Mutating an antibody Fv against a ribbon-helix-helix protein

The target was a ribbon-helix-helix domain-containing protein from Alphaproteobacteria, or possibly one domain of it. Its site combined a helical surface with the loop ending the chain.

Target sequence: MKKRSVTIHGHRTSISLEDPFWDSLNEIATKRGQSLASLITEIDKNRDGGLSSALRLFVFAELTQNDNG

Starting Fv: VH: EVQLVQSGAEVKKPGSSVKVSCKASGGSSYIIFFSWVRQAPGQGLEWMGVIELTFGLFNYAQKFQGRVTITADESTSTAYMELSSLRSEDTAVYYCARREVSVSDDEPRKYWGQGTLVTVSS VL: NFMLTQPHSVSESPGKTVTISCTRSSGSIDSQSVQWYQQRPGSAPTTVIYDDSERPSGVPDRFSGSIDSSSNSASLTISGLKTEDEADYYCQSYDSSLKSRVFGGGTKLTVL

Structure prediction before any mutation:
């Protein structure tokens, strides 16, 4: 698990996320044509807990709808 | 090649519970999902739910809410499906399926277990 | 929530082509990817098409998948039919409102 910095609403925020979840989050942002910071800001707006947990839930939801085999 | 081995066939009475296991060979650095799908005799496939191996994030089909519990043990790479309040219509072959997700590999890697026959008889 | 409707059975001769349809009852077929599974008697299902039209490694190119937005359906086409293609075939998609996978009712393919 690595700590990473992202700017959200003008404030730097530290995020701890496992590499597979982080890489998936970046891929989803790219596929949507938006910055990672923009995507994280949207997820942060609606979260019910820690940001890392919300990001894991978001990645889980996105990946479960993409049944690649 | 990932191999999935499920627990053996079971005969159960109505109202009881069954717990089926699904063990995968080897570990992975990918996100791992285990799904459960059942098939009643002569019928089609019916999705039951999914669990993510590391954090236990899960979703269940609405039909099974309140009766199904899906769990996973990352240390043994094993998923479990428990179905309670069994009825005769729960007689089916229960399959597990495992999917690996990687940003560097677009082709899905999905493997199925051999199936576990659960017979619910009065 | 939606259903995926497939014909109960189809049959065709070896060497010919068959198409199996999968029609979505509500919402757009385009909104989520469609997978196709082959199940031989006594065996677990295996993927023959994912992401509407992609083949996993090891699946012959005579298997193809397509989407028809106007009929709100997906299709599996098998050309150059072989007797080993005799199996049940299921389409599958995802219901985002229920966060659940949905299977079609299945199609028995007989190769005569």

Nothing was measured experimentally; all structures and binding effects were computational predictions. Binder residues carry H: or L: for the heavy or light chain, and target residues have no prefix. Numbering is sequential along each chain, rather than by an antibody scheme.

The helices presented hydrophobic P20, F21, L57, F60 and L63. The site also included charged E18, D23, E27, K31 and R56, and a polar tail from T64 to G69.

Round 1 tried H:R99→M. The arginine, in CDR-H3, hydrogen-bonded to the backbone of L63 and N66 and lay against D67. Predicted binding after the mutation was far worse than that of the running best, then the starting design. No reliable pose emerged. Methionine's side chain cannot donate hydrogen bonds, which probably cost the binder its hold on that backbone.

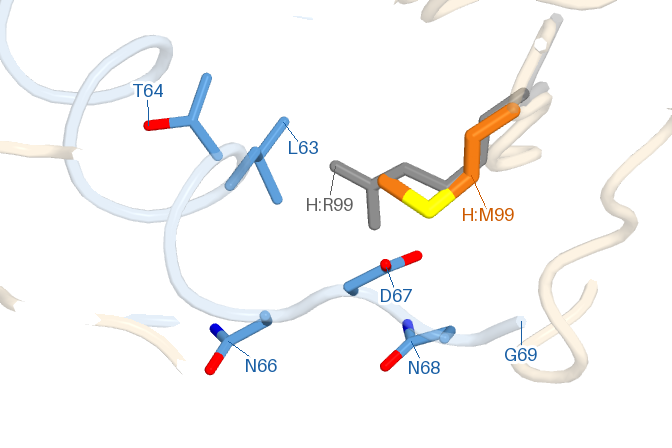
H:R99→M overlaid on the earlier pose near L63, N66 and D67, with the old side chain gray, the new one orange and target residues blue. The close-ups each come from a single predicted structure, whose polar contacts are dashed; the text follows the consensus of the predictions, so the two can differ.

Round 2 made H:E52→Y in CDR-H2, where the glutamate rested against F21 and F60. The variant was expected to show far weaker binding than the running best. It could not be placed with confidence. Aromatic neighbors might seem to invite tyrosine, but perhaps there was no room for its ring.

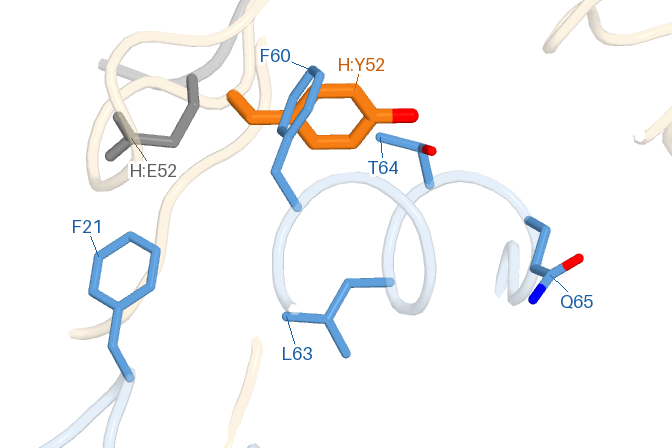
H:E52→Y overlaid on the earlier pose near F21 and F60.

Round 3 tested H:F55→E, replacing a CDR-H2 ring that touched E18, F21 and R56. In the prediction, the binder ended up binding far worse. Its pose was uncertain, but glutamate plausibly gave up ring packing while bringing a negative charge toward E18.

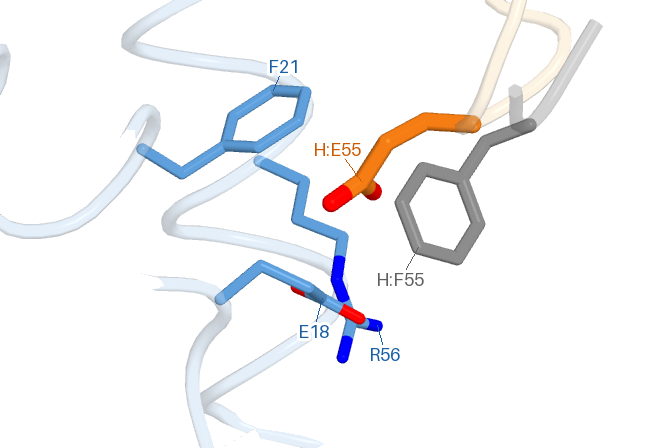
H:F55→E overlaid on the earlier pose near E18, F21 and R56.

Round 4 introduced L:Q92→N in CDR-L3, where the glutamine only grazed D67. The mutation was computed to be favorable to binding and was carried forward. The asparagine made no lasting target contact. Elsewhere, however, H:I31 reached L63, H:N59 reached F60, and L:R101 gained a hydrogen bond to the Q65 backbone. The shorter side chain may have let the interface settle closer.

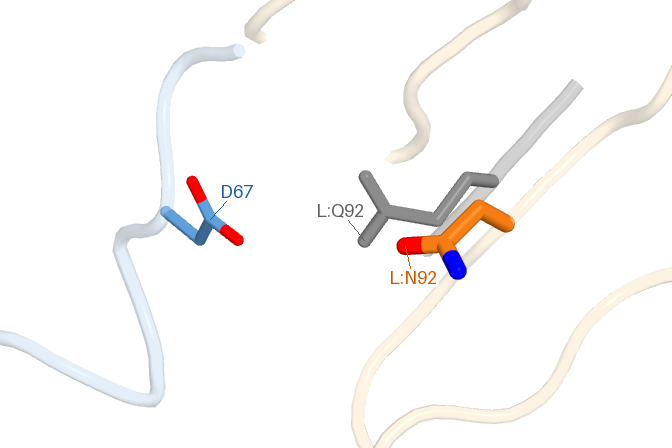
L:Q92→N beside D67.

Round 5 combined H:K110→S/L:R101→H. The lysine formed a salt bridge with D67 and a hydrogen bond to the G69 backbone, while the arginine bonded to the backbone of T64 and Q65 and touched D67. Set against the running best, the variant had far inferior predicted binding. No dependable pose was found. Removing long, positive side chains from around the acidic tail was the likely cause, though neither mutation could be blamed individually.

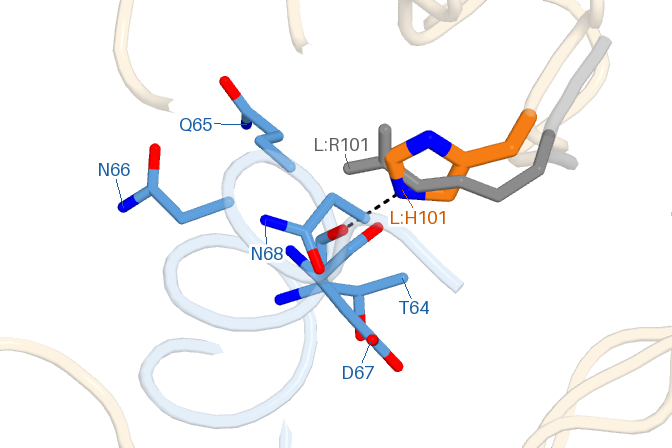
L:R101→H near T64, Q65 and D67.

Round 6 tried L:Q32→S, at a CDR-L1 glutamine hydrogen-bonded to Q65. The modeled complex suggested essentially unchanged binding, and the mutation was not kept. Serine had no persistent contact with the target, so that hydrogen bond probably contributed little.

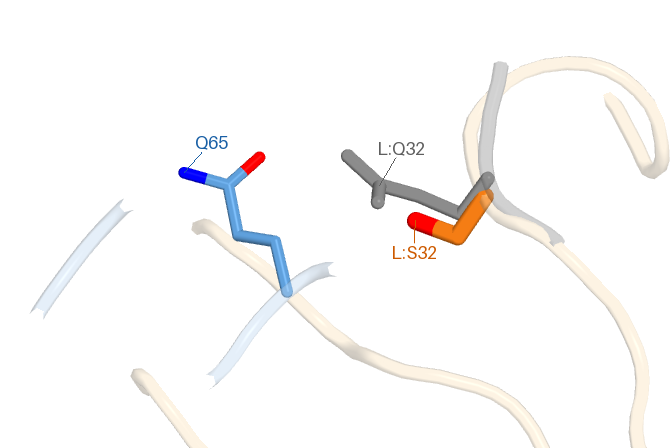
L:Q32→S beside Q65.

Round 7 made H:R99→Y. By now the arginine had a salt bridge with D67 as well as its bonds to the L63 and N66 backbone. Computed binding was far worse than that of the running best, and the pose was again unresolved. Tyrosine can donate a hydrogen bond, but like methionine it lacks the charged guanidinium group, which this position appeared to need.

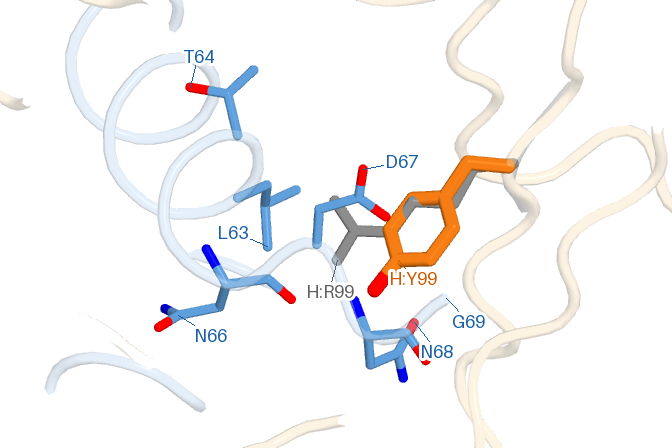
H:R99→Y overlaid on the earlier pose near L63, N66 and D67.

Round 8 tested H:L57→I. This CDR-H2 leucine nestled against the target's R56, L57 and F60. The variant was predicted to show much weaker binding. There was no trustworthy pose to inspect. Isoleucine has leucine's size but branches nearer the backbone, so shape may have mattered here beyond hydrophobicity.

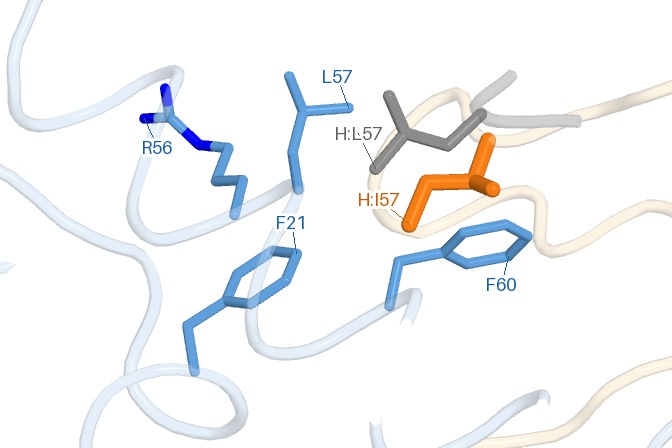
H:L57→I near the target's F21, R56, L57 and F60.

Round 9 introduced H:F55→H, at the phenylalanine lying against E18, F21 and R56. The binder ended up binding better in the model, and this variant became the running best. Histidine kept those contacts and added hydrogen bonds to E18 and R56. A polar ring apparently suited this partly aromatic, partly charged patch, whereas glutamate had offered polarity with no ring and a potentially repulsive charge.

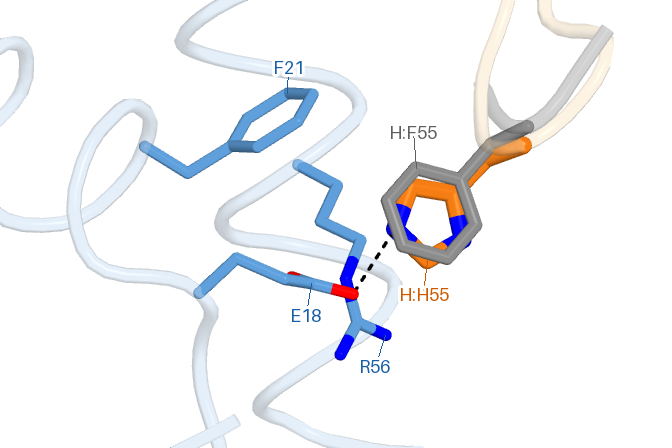
H:F55→H among E18, F21 and R56.

Round 10 applied H:L57→I to the new running best, in which the leucine still touched the target's R56, L57 and F60. The mutation again seemed, by prediction, strongly unfavorable to binding. Once more the binder found no convincing placement, which supported the idea that leucine's shape mattered.

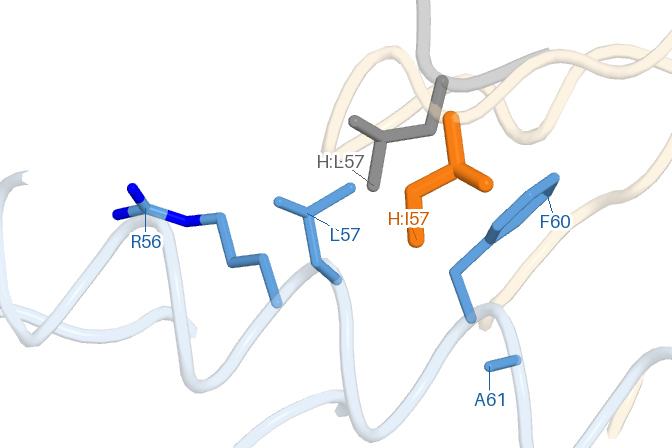
H:L57→I overlaid on the earlier pose near the target's R56, L57 and F60.

Round 11 tried H:V103→E in CDR-H3, where the valine leaned on D23. Compared with the running best, the variant's computed binding was far inferior. The new carboxylate sat close to that of D23, making charge repulsion the likely explanation.

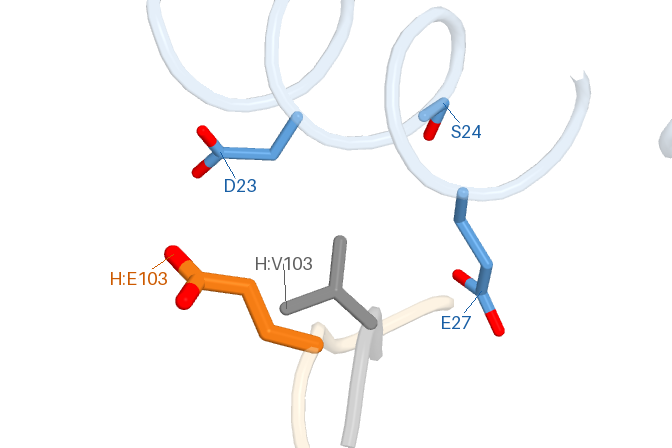
H:V103→E near D23, S24 and E27.

Round 12 paired H:F58→Y/L:R101→N. The phenylalanine merely brushed F60, while the arginine bonded to the T64 backbone and touched D67. The modeled complex suggested that the pair loosened binding. Tyrosine still only brushed F60, and asparagine bonded to the G69 backbone instead. H:F33 gained contact with D67, but the hydrogen bonds from H:R99 to L63 and from L:Q32 to Q65 disappeared. A shifted grip on the tail may have been responsible, although the mutations were not tested separately.

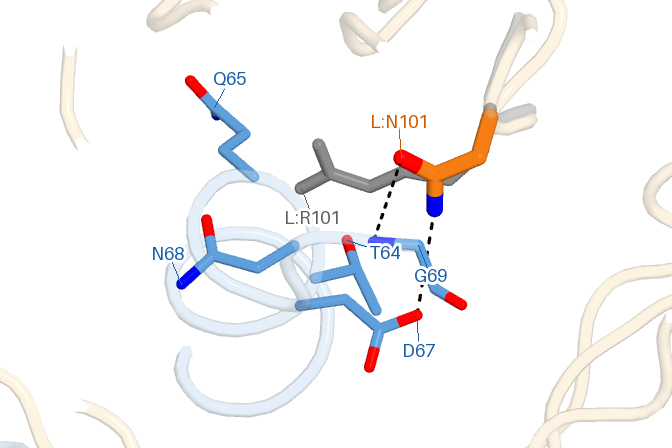
L:R101→N near T64, D67 and G69.

Round 13 combined H:E100→D/H:D106→R, both in CDR-H3. The glutamate had no stable target contact, and the aspartate had a backbone hydrogen bond with N68. Predicted binding was better than that of the running best, and both mutations were carried forward. H:D100 still made no regular contact, while H:R106 formed a salt bridge with E27, despite lying near the positive K31. L:T47 and L:Y50 also picked up contact with G69. The salt bridge was a plausible source of the gain, but an indirect effect of H:D100 could not be excluded.

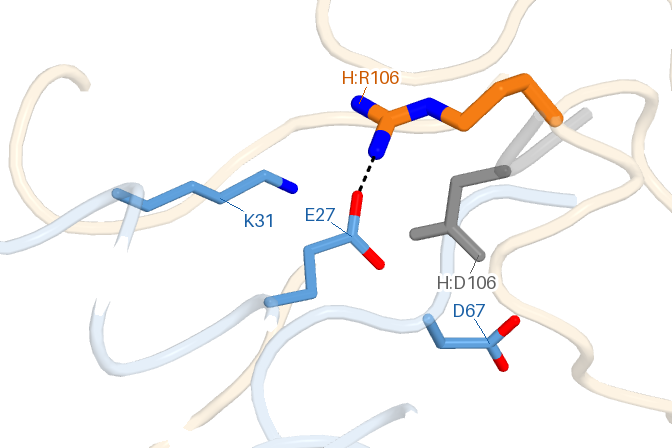
H:D106→R with E27, K31 and D67.

Round 14 tested L:Q32→N, with the glutamine now resting against Q65. The variant was expected to bind on par with the running best and was set aside. Asparagine scarcely reached Q65, again suggesting that this contact mattered little.

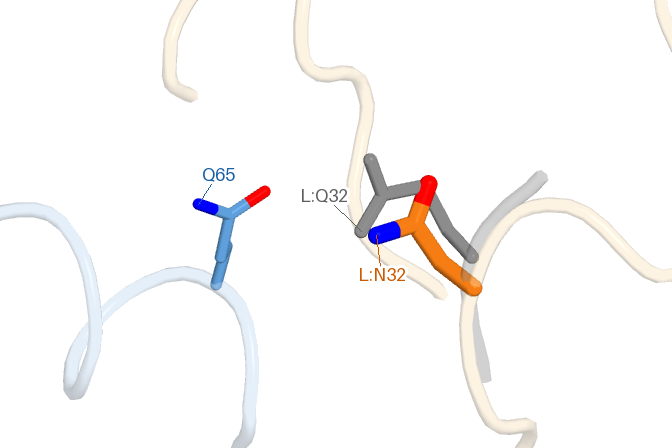
L:Q32→N beside Q65.

Round 15 made H:F58→M, at the ring that skimmed F60. The binder ended up with about the same predicted binding as before, so phenylalanine stayed. Methionine's contact with F60 was equally marginal, as might be expected at the rim of an interface.

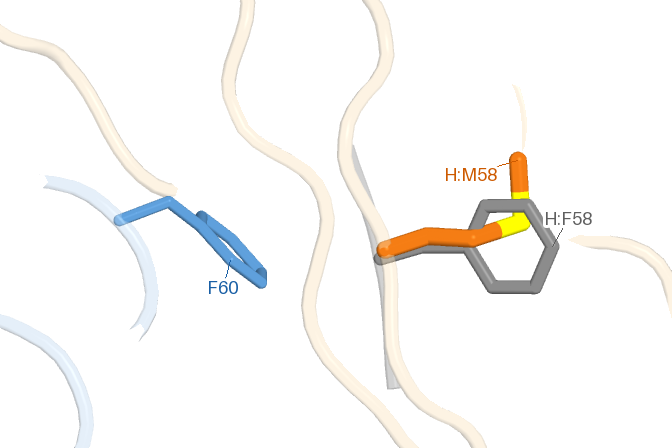
H:F58→M beside F60.

Round 16 paired H:Y30→W/L:R101→T. The CDR-H1 tyrosine lightly touched P20, while the arginine bonded to the T64 and Q65 backbone and formed a salt bridge with D67. The pair was computed to be strongly unfavorable to binding. Tryptophan only grazed P20, and threonine hardly reached N68 and G69. H:V103 gained contact with S24, but L:T47 and L:Y50 lost G69. Losing the arginine seemed the likelier cause, since every variant lacking it fared worse, though each carried a second mutation.

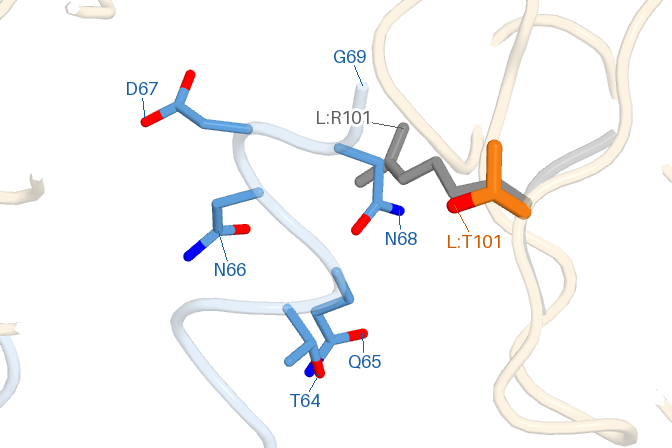
L:R101→T near the target's T64 through G69.

The best design overall came from round 13 and carried L:Q92→N/H:F55→H/H:E100→D/H:D106→R. Its predicted binding was far better than the starting design's, with moderate confidence in the modeled interface.

Final Fv: VH: EVQLVQSGAEVKKPGSSVKVSCKASGGSSYIIFFSWVRQAPGQGLEWMGVIELTHGLFNYAQKFQGRVTITADESTSTAYMELSSLRSEDTAVYYCARRDVSVSDREPRKYWGQGTLVTVSS VL: NFMLTQPHSVSESPGKTVTISCTRSSGSIDSQSVQWYQQRPGSAPTTVIYDDSERPSGVPDRFSGSIDSSSNSASLTISGLKTEDEADYYCNSYDSSLKSRVFGGGTKLTVL

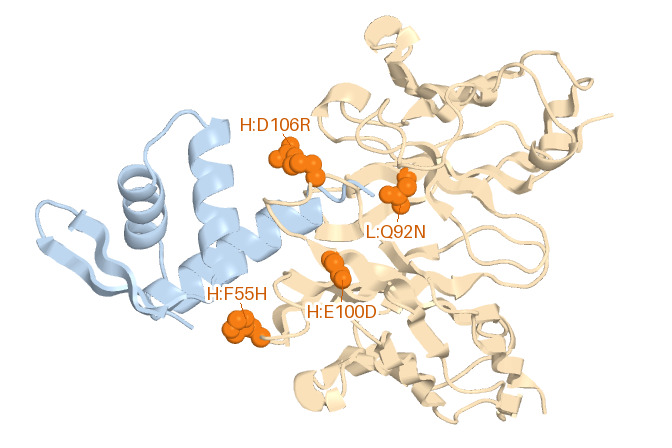
The whole final complex, with the target pale blue, the binder pale orange and side chains that differ from the start as orange spheres.

Against this target, the predictions favored long, positive side chains around the tail. H:R99, H:K110 and L:R101 each paired with D67 and hydrogen-bonded to nearby backbone, although only H:R99 was mutated alone. On the helices, they favored leucine at H:57, glutamate over tyrosine at H:52, and histidine's polar ring at H:55. H:I31, H:F33 and H:V101 supplied hydrophobic contacts but were never varied. Asparagine was preferred at L:92, and arginine facing E27 at H:106 was favored together with H:D100. L:32 and H:58 tolerated the single mutations tried. The predictions argued against removing the positive charges around D67, changing the branching at H:57, or placing an acidic side chain beside E18 or D23.